Minibinder design against UreE

The target was the urease accessory protein UreE from Lactobacillales.

Target sequence: MILTHVYRKIEEIPNIDTYHLETATVSSDDLMKSILRVKTDHGNEYGIRLEDPSQIMENGTTFQLGDHELLVLNVLADEAIVITPKDINEMGVIAHLLGNLHKPIQVQNGQITLLFDKVVVLTLDKHRVNYEIKKVTLDQPMRYADLTNGK

Starting binder: DELTEEEERSAREMLALIRFYVKQLVQNGKIEGEDAEAYAAALLSFFKFLQKEKGSEEARTIMIRILRRLANQ

Here is the predicted structure of the unmutated complex.
Amino acid sequence: MILTHVYRKIEEIPNIDTYHLETATVSSDDLMKSILRVKTDHGNEYGIRLEDPSQIMENGTTFQLGDHELLVLNVLADEAIVITPKDINEMGVIAHLLGNLHKPIQVQNGQITLLFDKVVVLTLDKHRVNYEIKKVTLDQPMRYADLTNGK
Amino acid sequence: DELTEEEERSAREMLALIRFYVKQLVQNGKIEGEDAEAYAAALLSFFKFLQKEKGSEEARTIMIRILRRLANQ
Repeated sequence: MILTHVYRKIEEIPNIDTYHLETATVSSDDLMKSILRVKTDHGNEYGIRLEDPSQIMENGTTFQLGDHELLVLNVLADEAIVITPKDINEMGVIAHLLGNLHKPIQVQNGQITLLFDKVVVLTLDKHRVNYEIKKVTLDQPMRYADLTNGK
Repeated sequence: DELTEEEERSAREMLALIRFYVKQLVQNGKIEGEDAEAYAAALLSFFKFLQKEKGSEEARTIMIRILRRLANQ
């Protein structure tokens, strides 16, 4: 069974206690795939391929499986590099460095977040960029900082 | 018989949400699996306290905000 439309976030569903919930645990990396296959805590398997590319999958996203039956995504926290640039000029330098490494990033609230990568850490250290390693749940699609149109 | 039918329904809905977030906290290593039931019960008790202080709708809003913060730390 292939699911193509996000229903609602679990916290927004009225009478959620009346639903049969099947939870699929996924990583942030899994959410970057064009087709995602998940296995629920009940042993059932589903494919996910969103027809609307503007739809966002995040922690607590649900899909309808049937009448009063929902699949709920549980997004695992992953190790991430969180960078807080000092100013807009440093932000630009960092985005350029990460674009050269072809790493997808999230830019929000003055911070750059990307999945842990040893090469990225070495590059940041070389350029004396301050960063933290945190376990986080990524709640937005990651984007490439590639300004050269890739390859 | 302190809770109305509406308050009990609201508490059952909140328990379902609490269970989802507590499961995530366990899977993310924020709490131990053996503590999950006690943690969920404590959160539900706090919700019921808020429910009596502020009504079900405001209690729900506050609790969802708390649960989201716990999940994002």

All structures and outcomes here are computed predictions, with no experimental support.

Round 1. E13D/N28H/Q73L came out behind the starting design in the prediction. Binder E13 had hydrogen-bonded to the backbone of target N15, and binder N28 to that of target A77, while binder Q73 only grazed the target. The variant could not be placed reliably, so the cause stayed unclear.

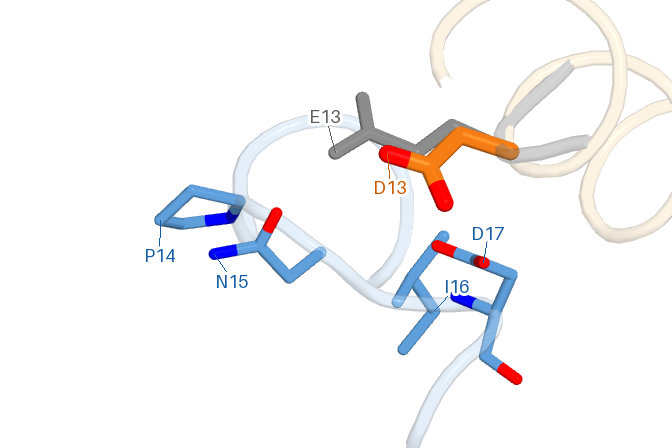
E13D overlaid on the starting pose near target P14, N15, I16 and D17, with the old side chain gray, the new one orange and target residues blue. The close-ups each come from a single predicted structure, whose polar contacts are dashed; a bond that most other predictions lack is treated as absent in the text.

Round 2. Q24N was expected to enhance affinity. In the binder's first helix, the shorter amide kept the hydrogen bonds to target N59 and the V75 backbone, and replaced packing against target N74 with another hydrogen bond. That bond may have outweighed binder N28's lost packing on target A77. This variant became the template.

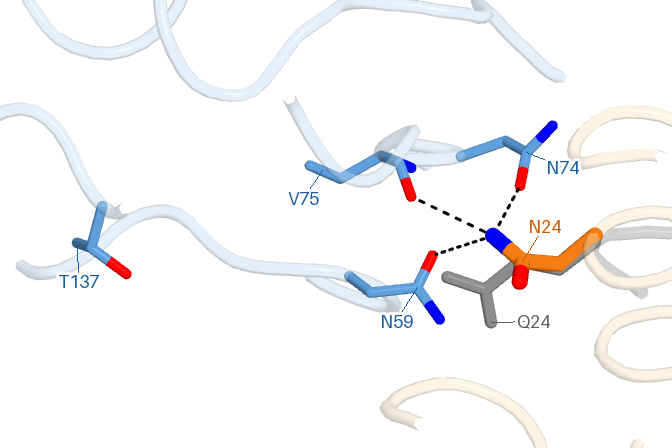
Q24N with target N59, N74 and V75.

Round 3. For A16F/Q73D, the predicted effect was negative. The new ring extended contact from target D17 to I16 and L21, but binder K23 lost its salt bridge to target D41, and binder R12 and F20 lost some packing. The binder's last residue also stopped hydrogen-bonding to target K135. Either mutation could have been responsible.

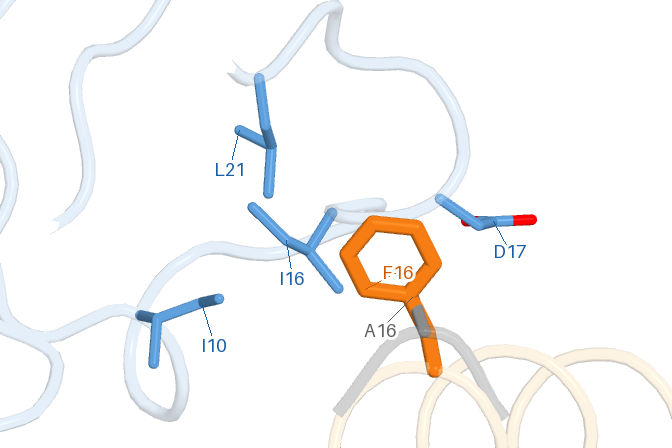
A16F with target I10, I16, D17 and L21.

Round 4. K23F was predicted to destabilize the complex severely. The binder's lysine had rested on target T23 and paired with target D41, and no credible pose emerged without it. Phenylalanine cannot form that salt bridge, which may have mattered in this template.

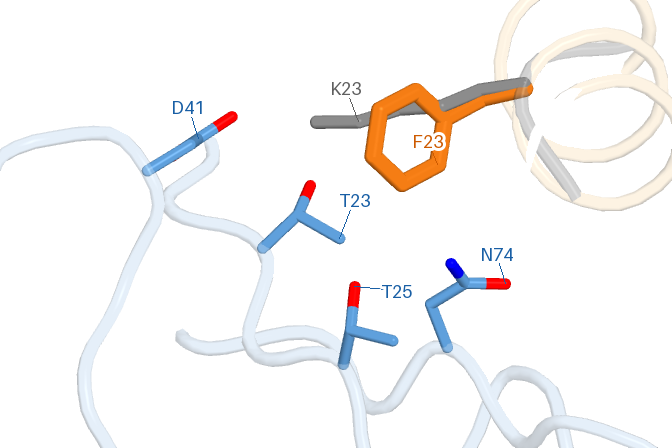
K23F overlaid on the template's pose, with target T23, T25, D41 and N74.

Round 5. R68D was expected to reduce affinity sharply. From the binder's third helix, R68 had formed a salt bridge with target E11, despite lying near target K9. The variant's placement was uncertain, but turning attraction to E11 into repulsion was the likely cost.

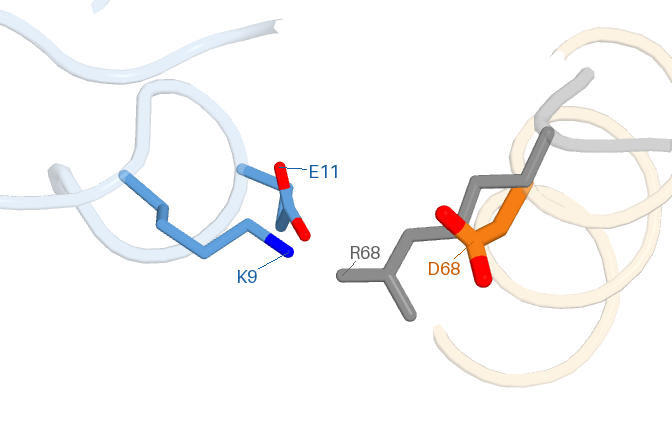
R68D with target K9 and E11.

Round 6. Y21F/K23H fell far behind in the prediction, with no dependable pose. Binder Y21 had only brushed target E11 and N59 in this template, whereas binder K23 paired with target D41. Mostly neutral histidine would replace that charge poorly, though the missing tyrosine hydroxyl may also have counted.

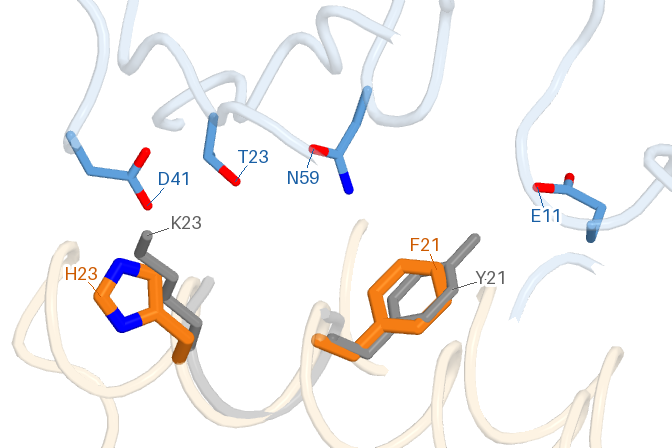
Y21F/K23H overlaid on the template's pose, with target E11, T23, D41 and N59.

Round 7. The predicted effect of E13Q/N28R was negative. Binder Q13 removed a like-charge pairing with target D17 and moved its hydrogen bond from the target's N15 backbone to P14. Binder R28 lost the bond to the target's A77 backbone and brought positive charge near target K135. Those costs may have outweighed new contacts, including a salt bridge from binder K30 to target E79.

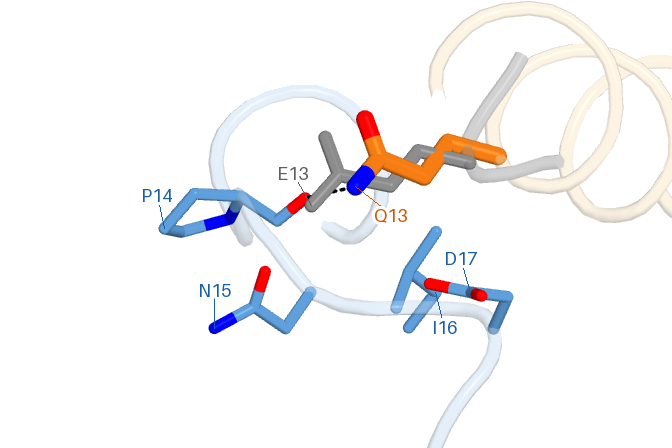
E13Q with target P14, N15, I16 and D17.

Round 8. R12Y/L17E/A71G was predicted to be strongly destabilizing and left the binding mode unresolved. Binder R12 had paired with target D17, and binder L17 had packed against target I10, E11 and I16; binder A71 contributed little contact. Losing a salt bridge and placing an acid beside target E11 were both plausible causes.

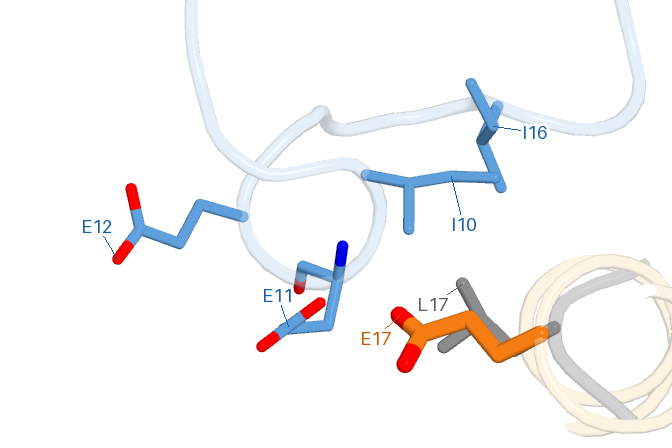
L17E overlaid on the template's pose, with target I10, E11, E12 and I16.

Round 9. F20W/K23A/N24D came out far behind, and the prediction settled on no clear pose. Binder F20 had nestled among target I10, N59, G60, V72, L73 and N74, where tryptophan might be too bulky. The other mutations removed the charge facing target D41 and the hydrogen-bond donor in binder N24's side chain, so no single cause could be identified.

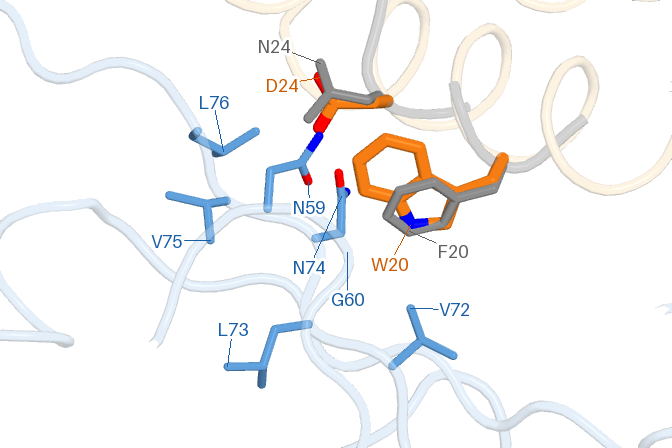
F20W/N24D overlaid on the template's pose, with target N59, G60 and V72 through L76.

Round 10. A large reduction in affinity was expected for F20Q/G33P/R60H, whose docking was unreliable. Polar glutamine probably suited the largely nonpolar site around binder F20 poorly. Binder R60 had also hydrogen-bonded to the backbone of target E11, and proline at binder position 33, which had no steady target contact, could have strained the second helix.

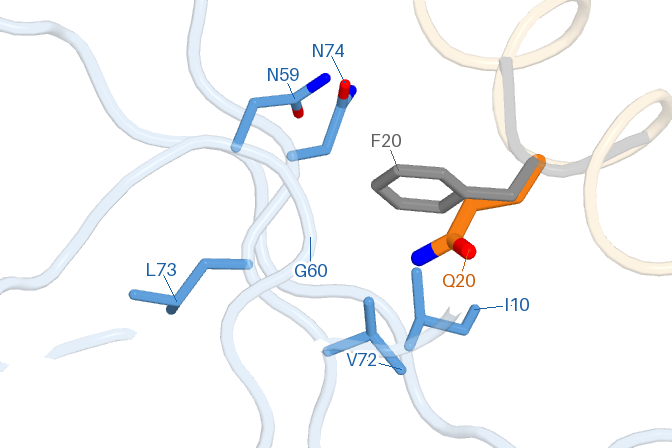
F20Q overlaid on the template's pose, with target I10, N59, G60, V72, L73 and N74.

Round 11. R9K/N24Q/K30L left predicted affinity about unchanged, and the template stayed. Binder K9 gained a hydrogen bond to target N15, and binder L30 removed a positive charge near target K135. The restored glutamine bonded to target N59, N74 and the V75 backbone, suggesting that either amide could serve there.

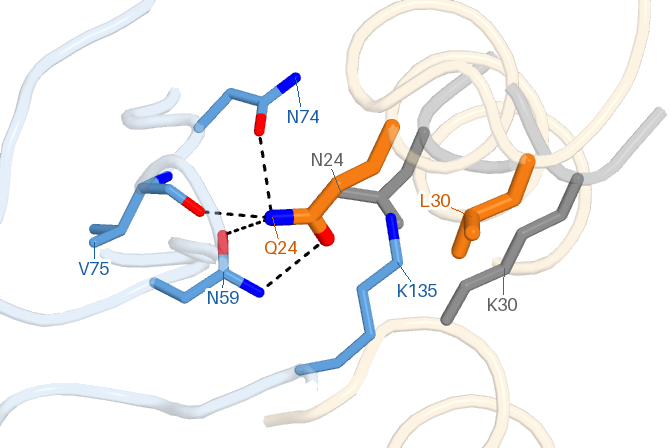
N24Q/K30L with target N59, N74, V75 and K135.

Round 12. For Q27P/R60M/I64L, the predicted effect was strongly negative, and no trustworthy pose resulted. Binder Q27 had hydrogen-bonded to target T25 and N74, which proline could not do, and proline might also distort the first helix. The other two mutations altered binder residues touching target E11.

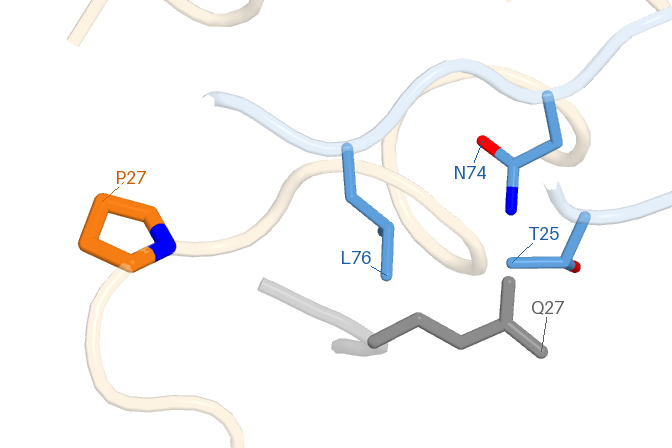
Q27P overlaid on the template's pose, with target T25, N74 and L76.

Round 13. F20M/R60L/Q73F was predicted to destabilize the complex greatly, leaving its geometry uncertain. Flexible methionine may have filled the site between target I10 and V72 less well than a flat ring. Leucine also could not replace binder R60's hydrogen bond, and binder Q73 had bonded through its backbone to target K135. Positions 20 and 60 again changed together, so their effects could not be separated.

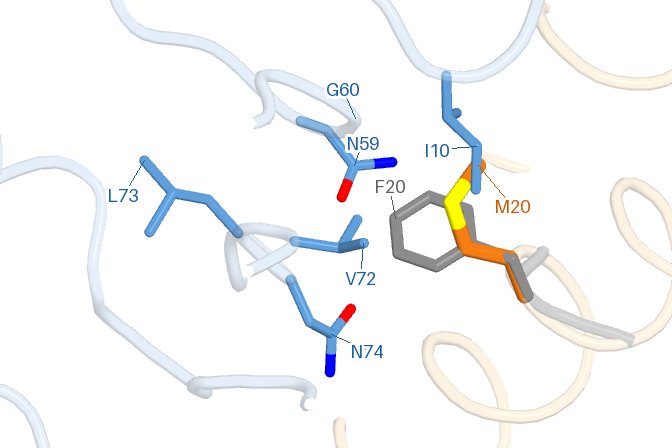
F20M overlaid on the template's pose, with target I10, N59, G60, V72, L73 and N74.

Round 14. R9K alone came out level in the prediction and was not kept. The binder's lysine hydrogen-bonded to target N15, which arginine had only skimmed, while binder A16 lost its packing on target D17.

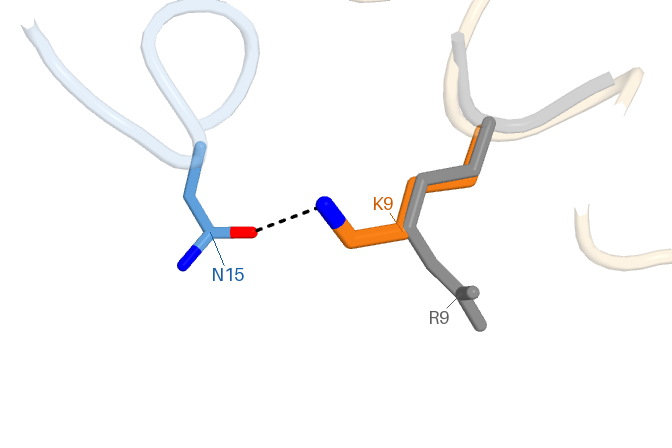
R9K with target N15.

Round 15. A16K/Q27T/I64V was expected to enhance affinity greatly. Binder K16 packed against target I16, D17 and L21, as phenylalanine had, but also hydrogen-bonded to the backbone of target D17 and Y19. A nonpolar stem with a charged tip seemed to suit this patch. Binder T27 kept the bond to target N74 and traded the one to T25 for packing on L76, while binder V64 still touched target E11. Binder N28 added a bond to the target's V75 backbone. The three mutations shared the credit and entered the template.

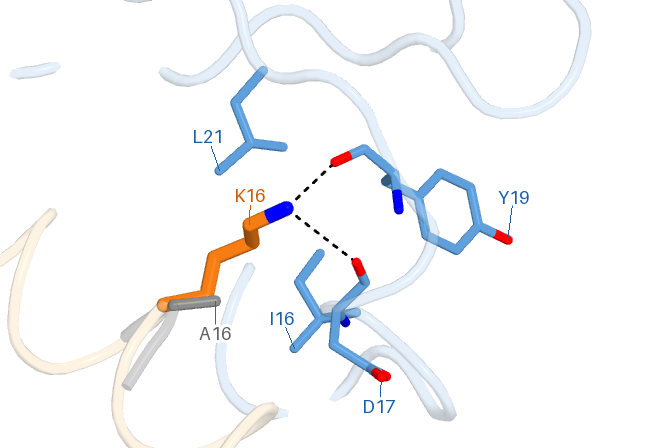
A16K with target I16, D17, Y19 and L21.

Round 16. L17Y/T27I/V64A finished far behind in the prediction, without a convincing pose. Isoleucine lacked the hydroxyl suited to bonding with target N74. Tyrosine may have crowded target I10 and E11, where binder L17 had packed, and alanine may have been too short to reach E11.

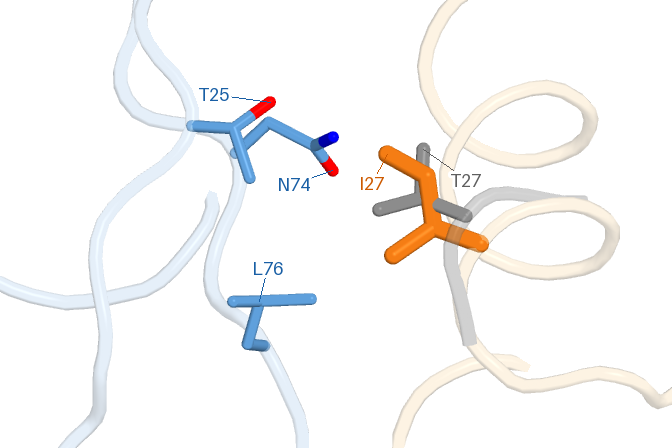
T27I overlaid on the template's pose, with target T25, N74 and L76.

Round 17. R9K/K23F was predicted to stabilize the complex. Binder K9 now both bonded to target N15 and formed a salt bridge with target D17. Binder F23 gave up the pairing with target D41 and packed on target T23 and N74, while binder R12, E13 and R68 each lost some packing. Separately, on the earlier template, these mutations had been neutral and strongly negative, respectively. Their combination, or the changes from round 15, may have accommodated the ring. Both were carried forward.

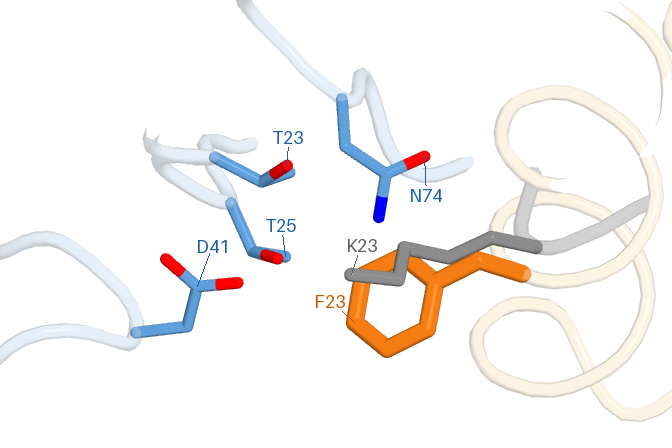
K23F with target T23, T25, D41 and N74.

Round 18. K9R/F23Y/N72S was expected to reduce affinity steeply and could not be positioned with confidence. Arginine may have missed binder K9's bonds to target N15 and D17, or the added hydroxyl may have fitted poorly by target T23 and N74. Binder N72 had scarcely met the target. The contacts did not settle the cause.

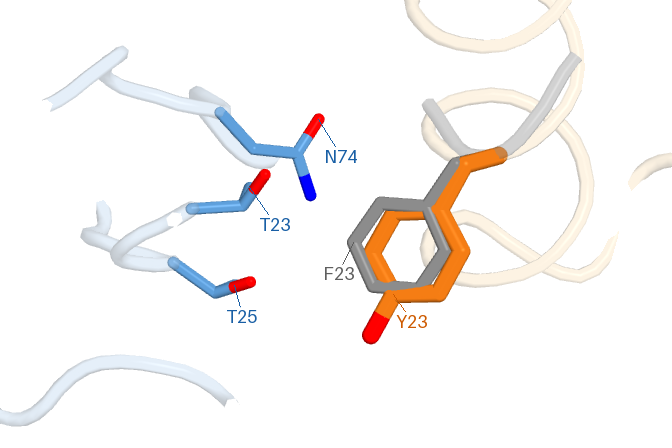
F23Y overlaid on the template's pose, with target T23, T25 and N74.

Round 19. The predicted effect of E5P/L17I/R68K was positive. Binder I17 packed on target E11 and I16, where leucine had touched I10 and E11. Binder K68 kept the salt bridge to target E11 and added packing against it, while binder position 5 still made no steady contact. These modest shifts did not clearly explain the gain, and all three mutations were kept.

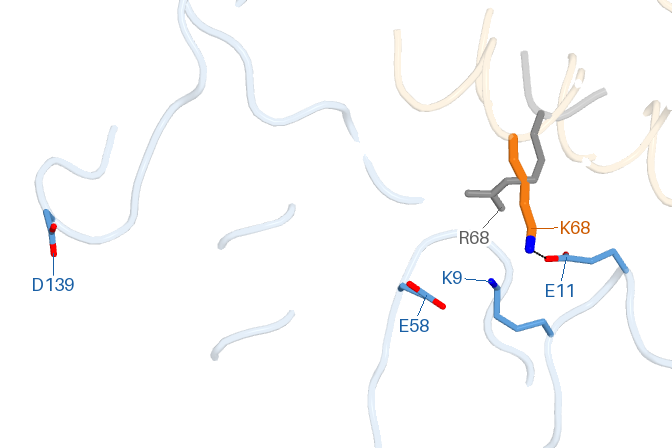
R68K with target K9, E11, E58 and D139.

The best design carried E5P/R9K/A16K/L17I/K23F/Q24N/Q27T/I64V/R68K. It came out far ahead of the start in the prediction, with a confidently modelled interface.

Final binder: DELTPEEEKSAREMLKIIRFYVFNLVTNGKIEGEDAEAYAAALLSFFKFLQKEKGSEEARTIMVRILKRLANQ

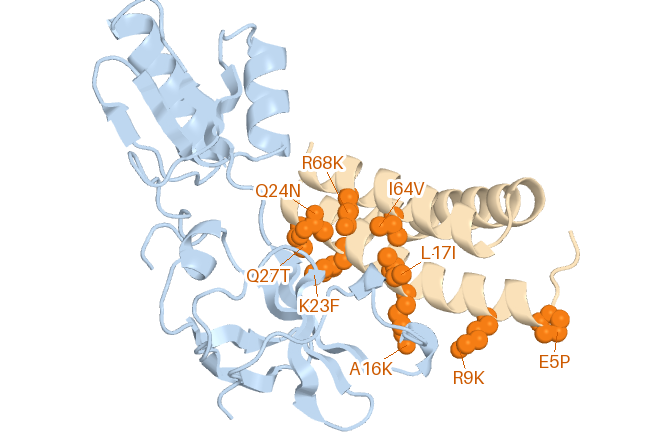
The final complex, with the target pale blue, the binder pale orange and mutated side chains as orange spheres.

The predictions favored a first helix that anchored binder F20 among target I10, N59, G60 and V72 through N74. Beside it, they favored an amide at binder 24, with asparagine ahead when tested alone, and hydrogen-bonding residues at binder 27 and 28 along target N74 through A77. Target N15 through L21 suited basic residues at binder 9, 12 and 16, with an aliphatic residue at binder 17 nearby. Target E11 was held by binder Y21, R60, V64 and a positive charge at 68. Binder 23 depended on context, with phenylalanine favored only alongside other changes.

The clearest thing to avoid was an acid at binder 68. Variants that replaced binder F20 or R60, put an acid or aromatic ring at 17, or removed hydrogen bonding at 27 also fared much worse in the predictions, though each carried other mutations.